Engineer: The binder covers a broad surface of strands, loops and a short helix on flagellar assembly factor FliW.

The target sequence is: MSITETKYFGKISFEPESELEFPRGLPGFDGRKRFLAVTFPASEPLVYLQSLEDPDLCFITMPLLAVDPRYRLTVGREDLNLLGLPPASQPRIGVDVMCLTVLSMREEGPTANLLAPIVVNLRNRRAVQAIAPEGEYSHQFELMPAEAPVCS

The starting minibinder, 64 residues long, is: NKPRVFLTREEYQSLFPAEFNPEYSEEEVERAARRAYERVVRILYEFVADEESGFGEVIRAAIR

This is the structural model for those sequences.
Amino acid sequence: MSITETKYFGKISFEPESELEFPRGLPGFDGRKRFLAVTFPASEPLVYLQSLEDPDLCFITMPLLAVDPRYRLTVGREDLNLLGLPPASQPRIGVDVMCLTVLSMREEGPTANLLAPIVVNLRNRRAVQAIAPEGEYSHQFELMPAEAPVCS
Amino acid sequence: NKPRVFLTREEYQSLFPAEFNPEYSEEEVERAARRAYERVVRILYEFVADEESGFGEVIRAAIR
């Protein structure tokens, strides 16, 4: 049992086997390779990716299929290799990998990054931020309240 | 409201079981996705409204 200090959550206890490894780090945070996936009952299904190297660095994510249940994941060859996955076929969300979308807040409201999901190999806990093919998905997909018109 | 660091696929599966259950119909997957989406949107707006919460600070920092 290990303990890490975090800016937003205080001390978090964890098993070493729960660590997520980003072999290349995250774009813009290349020195940050070790993370925890943390949940709280009051904010499920949000998943907080908390850096083990920087107590101040934390991303808020959620399951990508909750935003777009028809999402089609495409992972490049280099990223498949980093994940420890075969190069010949795409991983299946929910079977081979979990797929999280990073949330952020704009002045117009919260957004989800569908262009560059976090992909985690469920067997070895290696992870990457995988960039989707050009023109397919938005990096600032707007999250709208339930009572807003969906389609008119 | 105690933090949980998930260790297994089963723990992640409890967050969004439709992702992991091949027996879910297309309609069941979409219904589960809609519930999760609506809950998250509500939570995010509550975080933004509470400018002094650590959760609100996390989401604002992710813009960078």

How should I read the results?

Analyst: All structures and shifts in binding here come from computation, not experiment. Each round makes one or more swaps in the binder and is compared with the best design so far.

Engineer: Take A36R+V48A, in helix 2. Ala36 grazes target Pro45 and Ala66, and Val48 rests on target Met105.

Analyst: That is a predicted loss. Arg36 still only grazes its neighbours, while Ala48 hardly reaches target Met105. Lost hydrophobic packing may be responsible, but the swaps aren't separated.

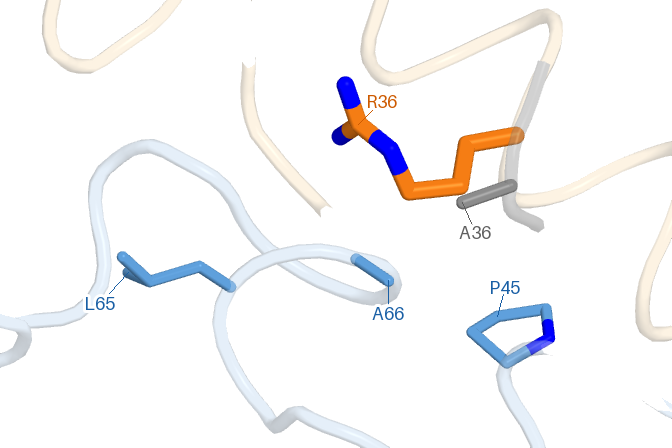
A36R near target Pro45, Leu65 and Ala66, with the old side chain gray, the new one orange and target residues blue. These views use one predicted model apiece and draw its polar contacts as dashes; the text goes by what most predictions agree on, which may be fewer bonds.

Engineer: What about I63F? Ile63, in helix 3, also touches target Met105.

Analyst: Predicted affinity is about the same. The ring additionally reaches target Leu103 and Ser104, apparently to little benefit.

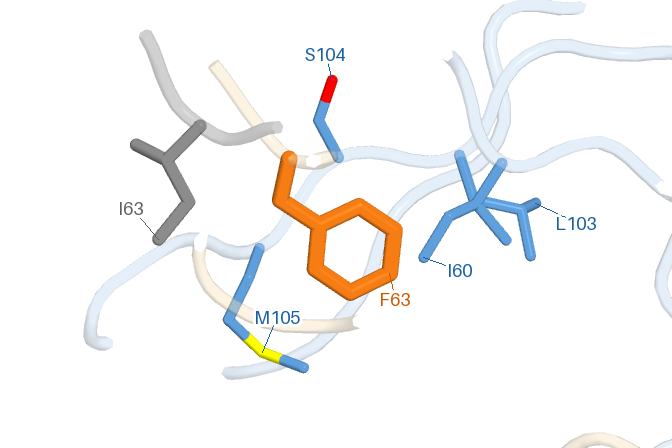
I63F beside target Leu103, Ser104 and Met105, with the old binder laid onto the new pose.

Engineer: And A61L, where Ala61 in helix 3 just brushes target Tyr8?

Analyst: The score rates them about equal. Leucine settles against that tyrosine, but the contact seems to matter little.

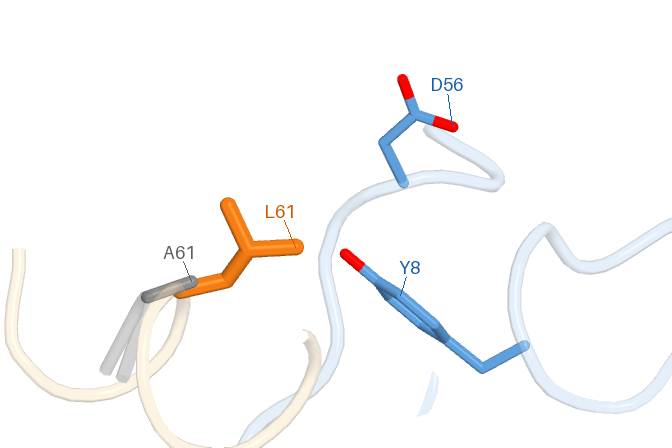
A61L with target Tyr8 and Asp56.

Engineer: V58Y+A61M changes that alanine along with Val58, which lies against target Tyr8, Cys58 and Ile60.

Analyst: No real change is predicted. Tyr58 keeps those partners and adds target Tyr48, while Met61 skims target Lys7 and Tyr8. There appears to be room for bulk, but no reward.

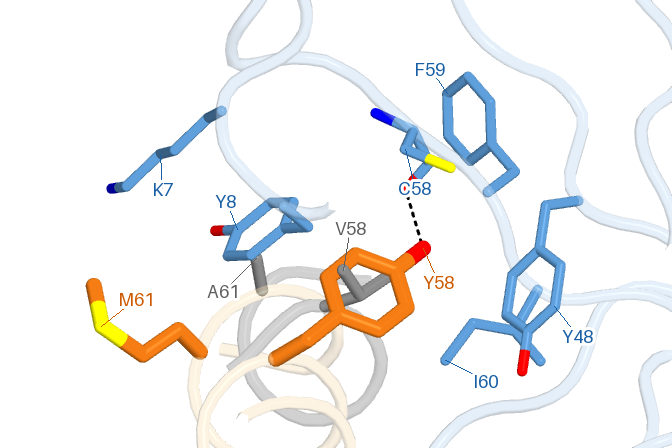
V58Y+A61M among target Lys7, Tyr8, Tyr48, Cys58 and Ile60.

Engineer: How does V40S+E57D fare? Val40 in helix 2 contacts target Pro45, Leu46 and Met62. Glu57 in helix 3 touches target Tyr8 and forms a salt bridge with target Lys7.

Analyst: Predicted binding holds roughly steady. Ser40 retains only target Met62, and Asp57 loses the bridge. Binder Ile43 and Leu44 now meet target Leu46, which may compensate.

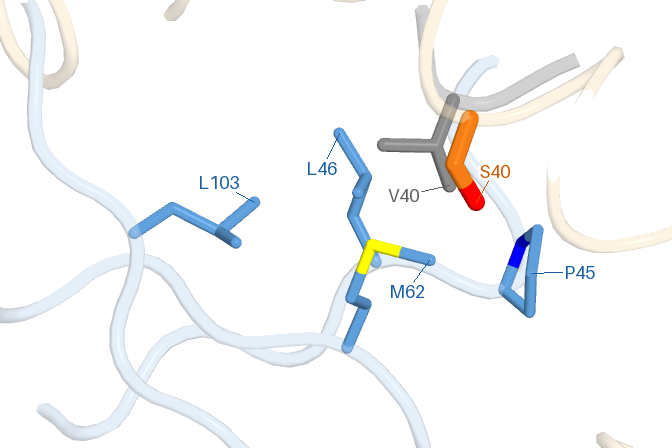
V40S near target Pro45, Leu46 and Met62.

Engineer: Y12V replaces a helix 1 tyrosine lying on target Met98 and Leu100.

Analyst: It is about level by the score. Valine touches target Met98 and Leu122, and binder Phe20 also reaches that methionine, so rearranged packing may cover for the missing ring.

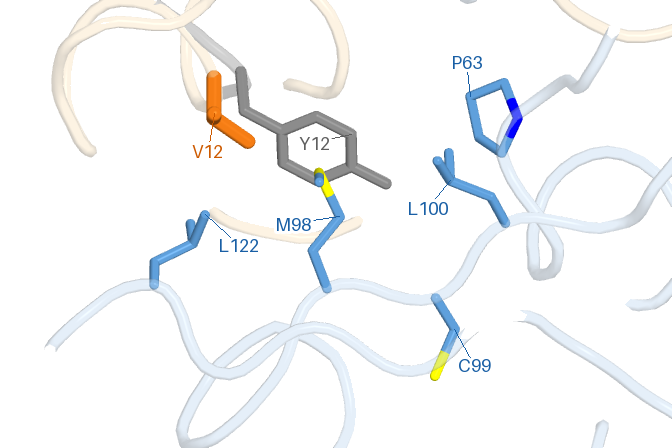
Y12V with target Met98, Leu100 and Leu122.

Engineer: What of F55L? Phe55 in helix 3 sits among target Phe9, Phe40 and Tyr48.

Analyst: Expected affinity hardly moves. Leucine keeps target Phe40 and Tyr48, while binder Val58 picks up target Phe9. A fairly large aliphatic side chain seems adequate in this aromatic patch.

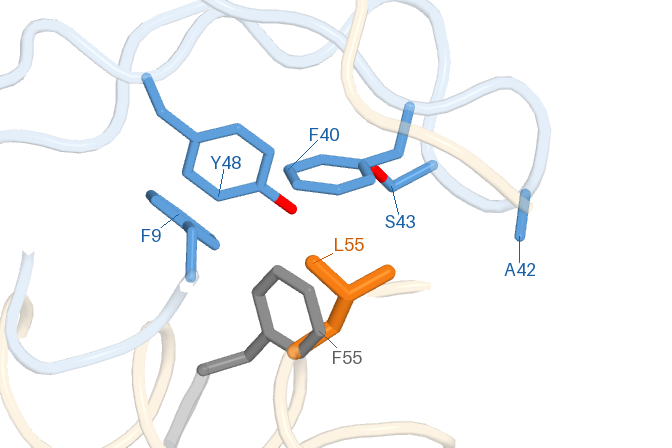
F55L among target Phe9, Phe40 and Tyr48.

Engineer: I63M returns to the isoleucine on target Met105.

Analyst: There is no clear predicted gain or loss. Methionine keeps the same partner, suggesting that this position accepts various hydrophobic shapes. The start remains the best design so far.

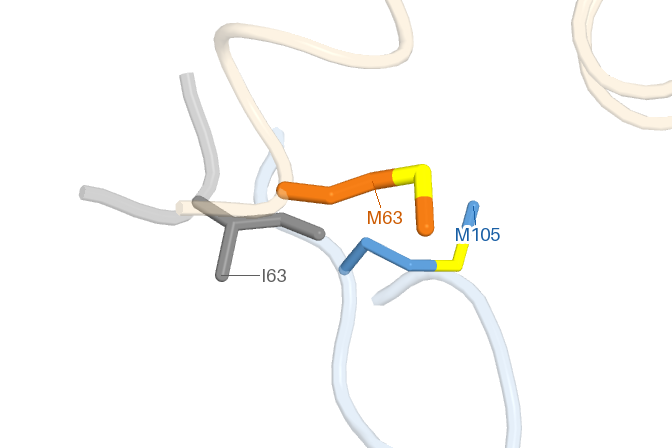
I63M beside target Met105, with the old binder laid onto the new pose.

Engineer: And F6G? Phe6, in the opening loop, touches target Ala37, Thr39 and Val47, and shares a backbone hydrogen bond with that alanine.

Analyst: Predicted affinity increases greatly, and F6G is carried forward. Gly6 keeps the bond, and its backbone gains another to target Arg125. Binder Leu7 takes over target Val47. Removing the ring plausibly lets the loop settle more favorably, helped by glycine's backbone freedom.

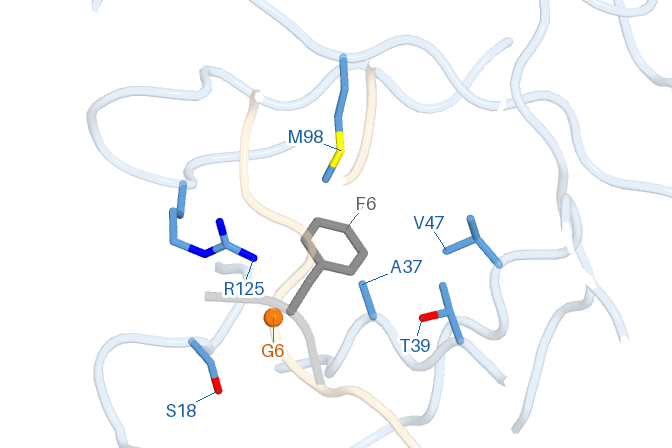
F6G with target Ala37, Thr39, Val47 and Arg125.

Engineer: What does F55V do? Phe55 now contacts target Tyr8, Phe9, Tyr48 and Ile60.

Analyst: This is expected to be a much weaker binder. Valine makes no lasting target contact. It is probably too short to span a gap that leucine could, although leucine was tried before F6G.

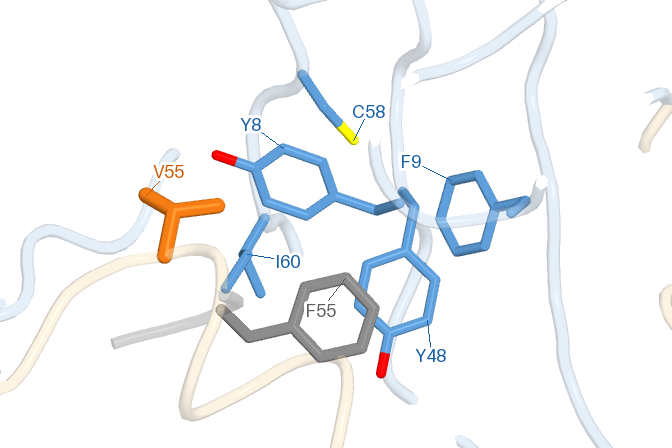
F55V near target Tyr8, Phe9, Tyr48 and Ile60.

Engineer: Consider P3I+I59M. Pro3 in the opening loop touches target Phe40. Ile59 in helix 3 contacts target Ile60, Ser104 and Met105, pairing backbones with the methionine.

Analyst: The pair is inferior by the score. Ile3 adds target Ile12 and Val38, and Met59 adds target Leu103, but binder Asn1 loses its hydrogen bond to target Ala42. Giving up proline's rigidity might cost something, though either swap could be responsible.

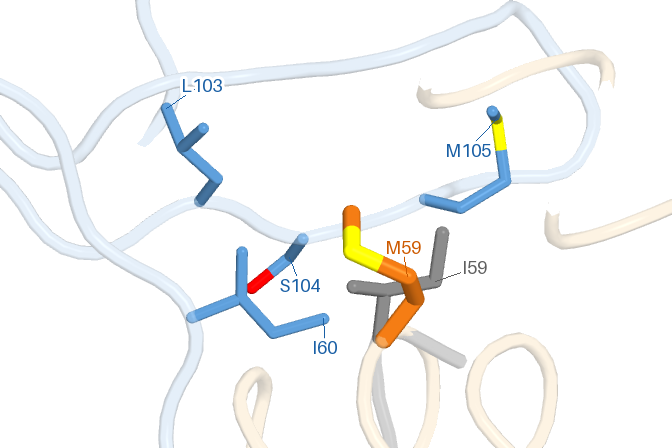
I59M with target Ile60, Leu103, Ser104 and Met105.

Engineer: How about L7R+S53E, both in loops? Leu7 lies against target Ala37, Val47 and Met98, its backbone bonded to target Arg125. Ser53 brushes target Tyr8.

Analyst: Predicted affinity decreases. The pose shifts, Arg7 turns toward target Glu15 and Ser18, and Glu53 finds no steady partner. The loop's bonds to target Arg125 also go. Leaving the hydrophobic patch is a likely cost, though this round doesn't isolate it.

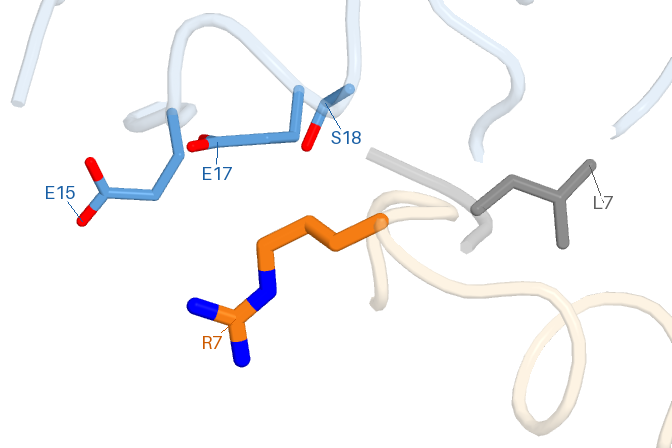
L7R near target Glu15, Glu17 and Ser18, with the old binder laid onto the new pose.

Engineer: And F16L+I43S? Phe16, in the loop after helix 1, covers target Leu65 and Ala66. Ile43 in helix 2 touches target Ser43.

Analyst: Together they bring a large predicted loss. The pose shifts and Leu16 retains only target Leu65, while the binder's new serine touches target Ser43 and Leu46. Binder Glu19 and Phe20 lose contacts too, so that loop may loosen, but neither swap can be blamed alone.

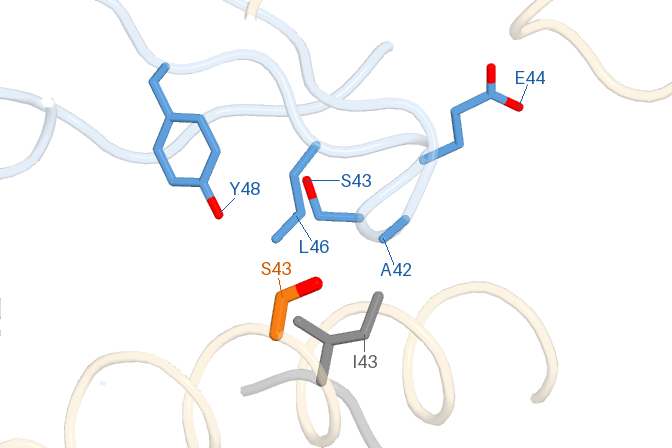
Binder swap I43S beside target Ser43 and Leu46.

Engineer: V29E alters a helix 2 valine resting on target Pro69.

Analyst: The variant is far inferior by the score. Glutamate has no stable target contact, probably because a charged group that prefers water is a poor match for proline's nonpolar ring.

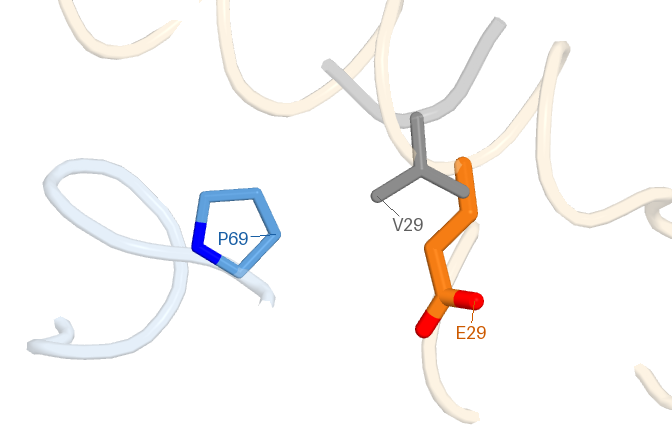
V29E beside target Pro69.

Engineer: What about Y37R+I59L? Tyr37 in helix 2 leans on target Leu143, and Ile59 still meets target Ile60, Ser104 and Met105.

Analyst: This is expected to be a stronger binder, and it becomes the best design so far. Arg37 keeps target Leu143, touches target Val67 and hydrogen-bonds to that valine's backbone. Leu59 trades packing against target Met105 for Leu103 while preserving the backbone pairing. Arginine's long stem and polar tip may suit this mixed surface, but the credit belongs to the pair.

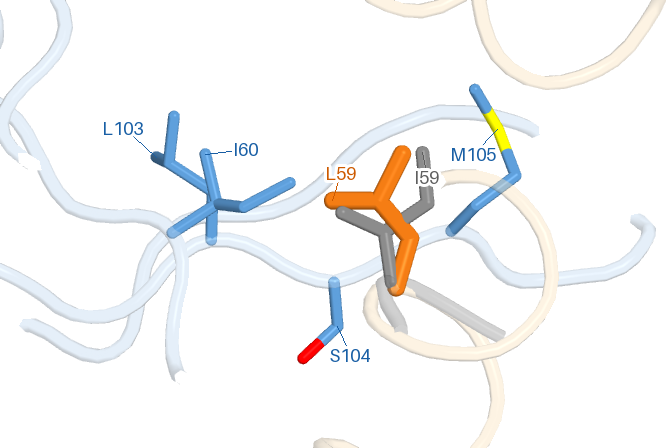
I59L with target Ile60, Leu103, Ser104 and Met105.

Engineer: Take E19R+V41L. Loop residue Glu19 touches target Leu65, and Val41 in helix 2 meets target Pro110 and Leu143.

Analyst: Predicted affinity is essentially unchanged. Arg19 bonds to the backbone of target Pro69, and Leu41 adds target Met144 and Pro145. Binder Arg37 loses target Leu143, perhaps offsetting the additions. Neither swap is kept.

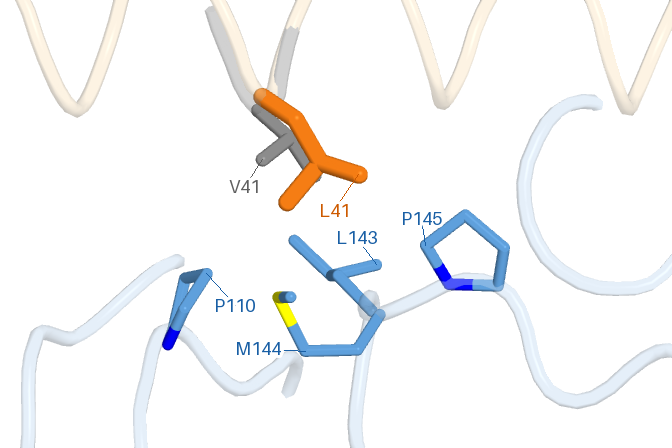
V41L among target Pro110, Leu143, Met144 and Pro145.

Engineer: L7K changes only the leucine on target Ala37, Val47 and Met98.

Analyst: A weaker binder is expected. Lysine keeps the backbone bond to target Arg125 and forms a salt bridge with target Glu15, but leaves the hydrophobic patch, as arginine did. The charge pair apparently cannot replace that packing.

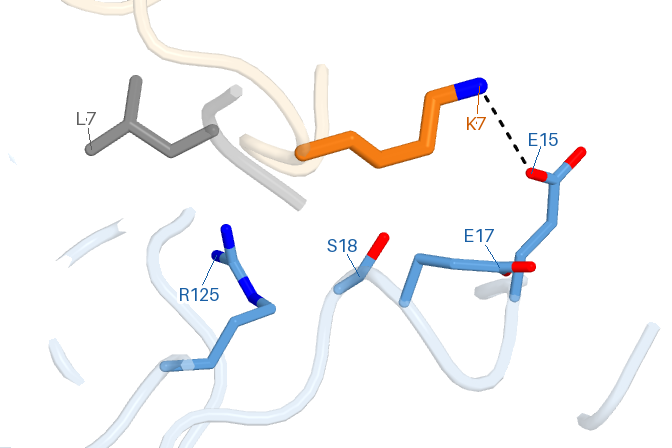
L7K near target Glu15, Ser18 and Arg125, with the old binder laid onto the new pose.

Engineer: And L7W, replacing the same leucine on that patch?

Analyst: It gives a predicted loss. Tryptophan stays on the patch and adds target Thr39, but binder positions 6 and 7 lose their backbone bonds to target Arg125. The bulky ring may displace the loop, so size seems to matter as well as hydrophobicity.

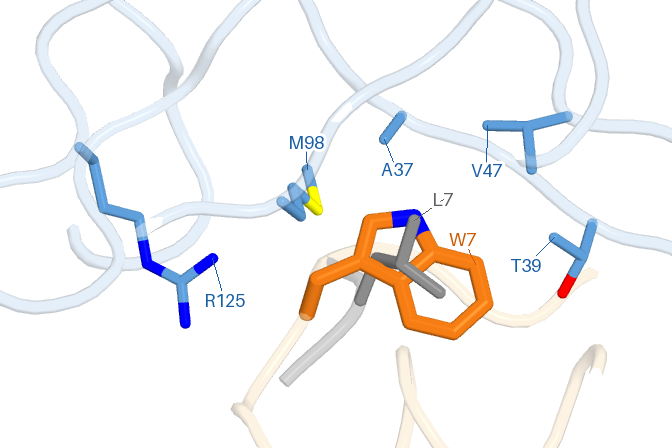
L7W with target Ala37, Thr39, Val47, Met98 and Arg125.

Engineer: What happens with A62N? Ala62 in helix 3 lightly touches target Val102, Leu103 and Ser104.

Analyst: It is roughly tied by the score and isn't kept. Asparagine contacts target Phe59 and Val102, and its backbone bonds to target Ser104. The contacts don't explain why no gain follows.

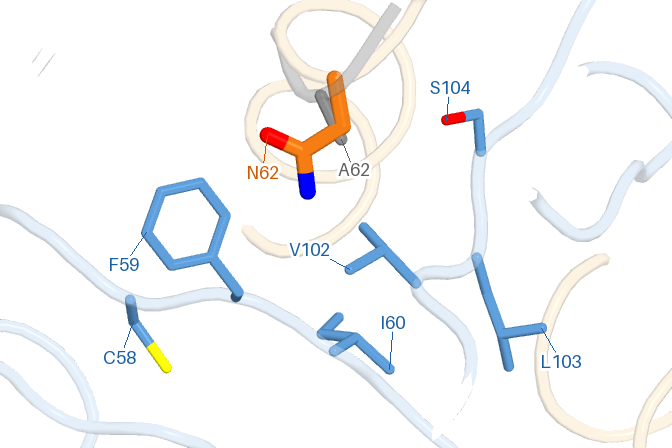
A62N near target Phe59, Val102 and Ser104.

Engineer: Which design ranks highest overall?

Analyst: The one carrying F6G+Y37R+I59L, which is far superior to the start by the score and has a confidently modelled interface.

Its sequence is: NKPRVGLTREEYQSLFPAEFNPEYSEEEVERAARRARERVVRILYEFVADEESGFGEVLRAAIR

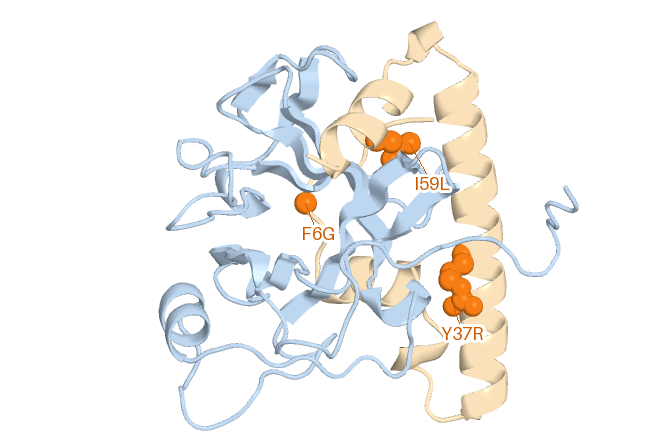
The whole final complex, with the target pale blue, the binder pale orange and the side chains changed by F6G+Y37R+I59L as orange spheres.

Engineer: So what does FliW want from a binder?

Analyst: The predictions favor an opening loop whose backbone bonds to target Ala37, Thr39 and Arg125, with glycine at binder position 6 and leucine at 7 to cover target Val47 and Met98. They also favor a nonpolar residue like Val29 against target Pro69, and a hydrophobic side chain at binder position 55 long enough to reach the aromatic patch around target Tyr48. Binder Arg37 and Leu59 are supported as a pair, as is keeping Phe16 and Ile43.

Extra contacts from binder positions 61 to 63 bring little predicted benefit. The things to avoid are a positive charge or a very bulky ring at binder position 7, phenylalanine at 6, glutamate at 29 and a side chain as short as valine at 55.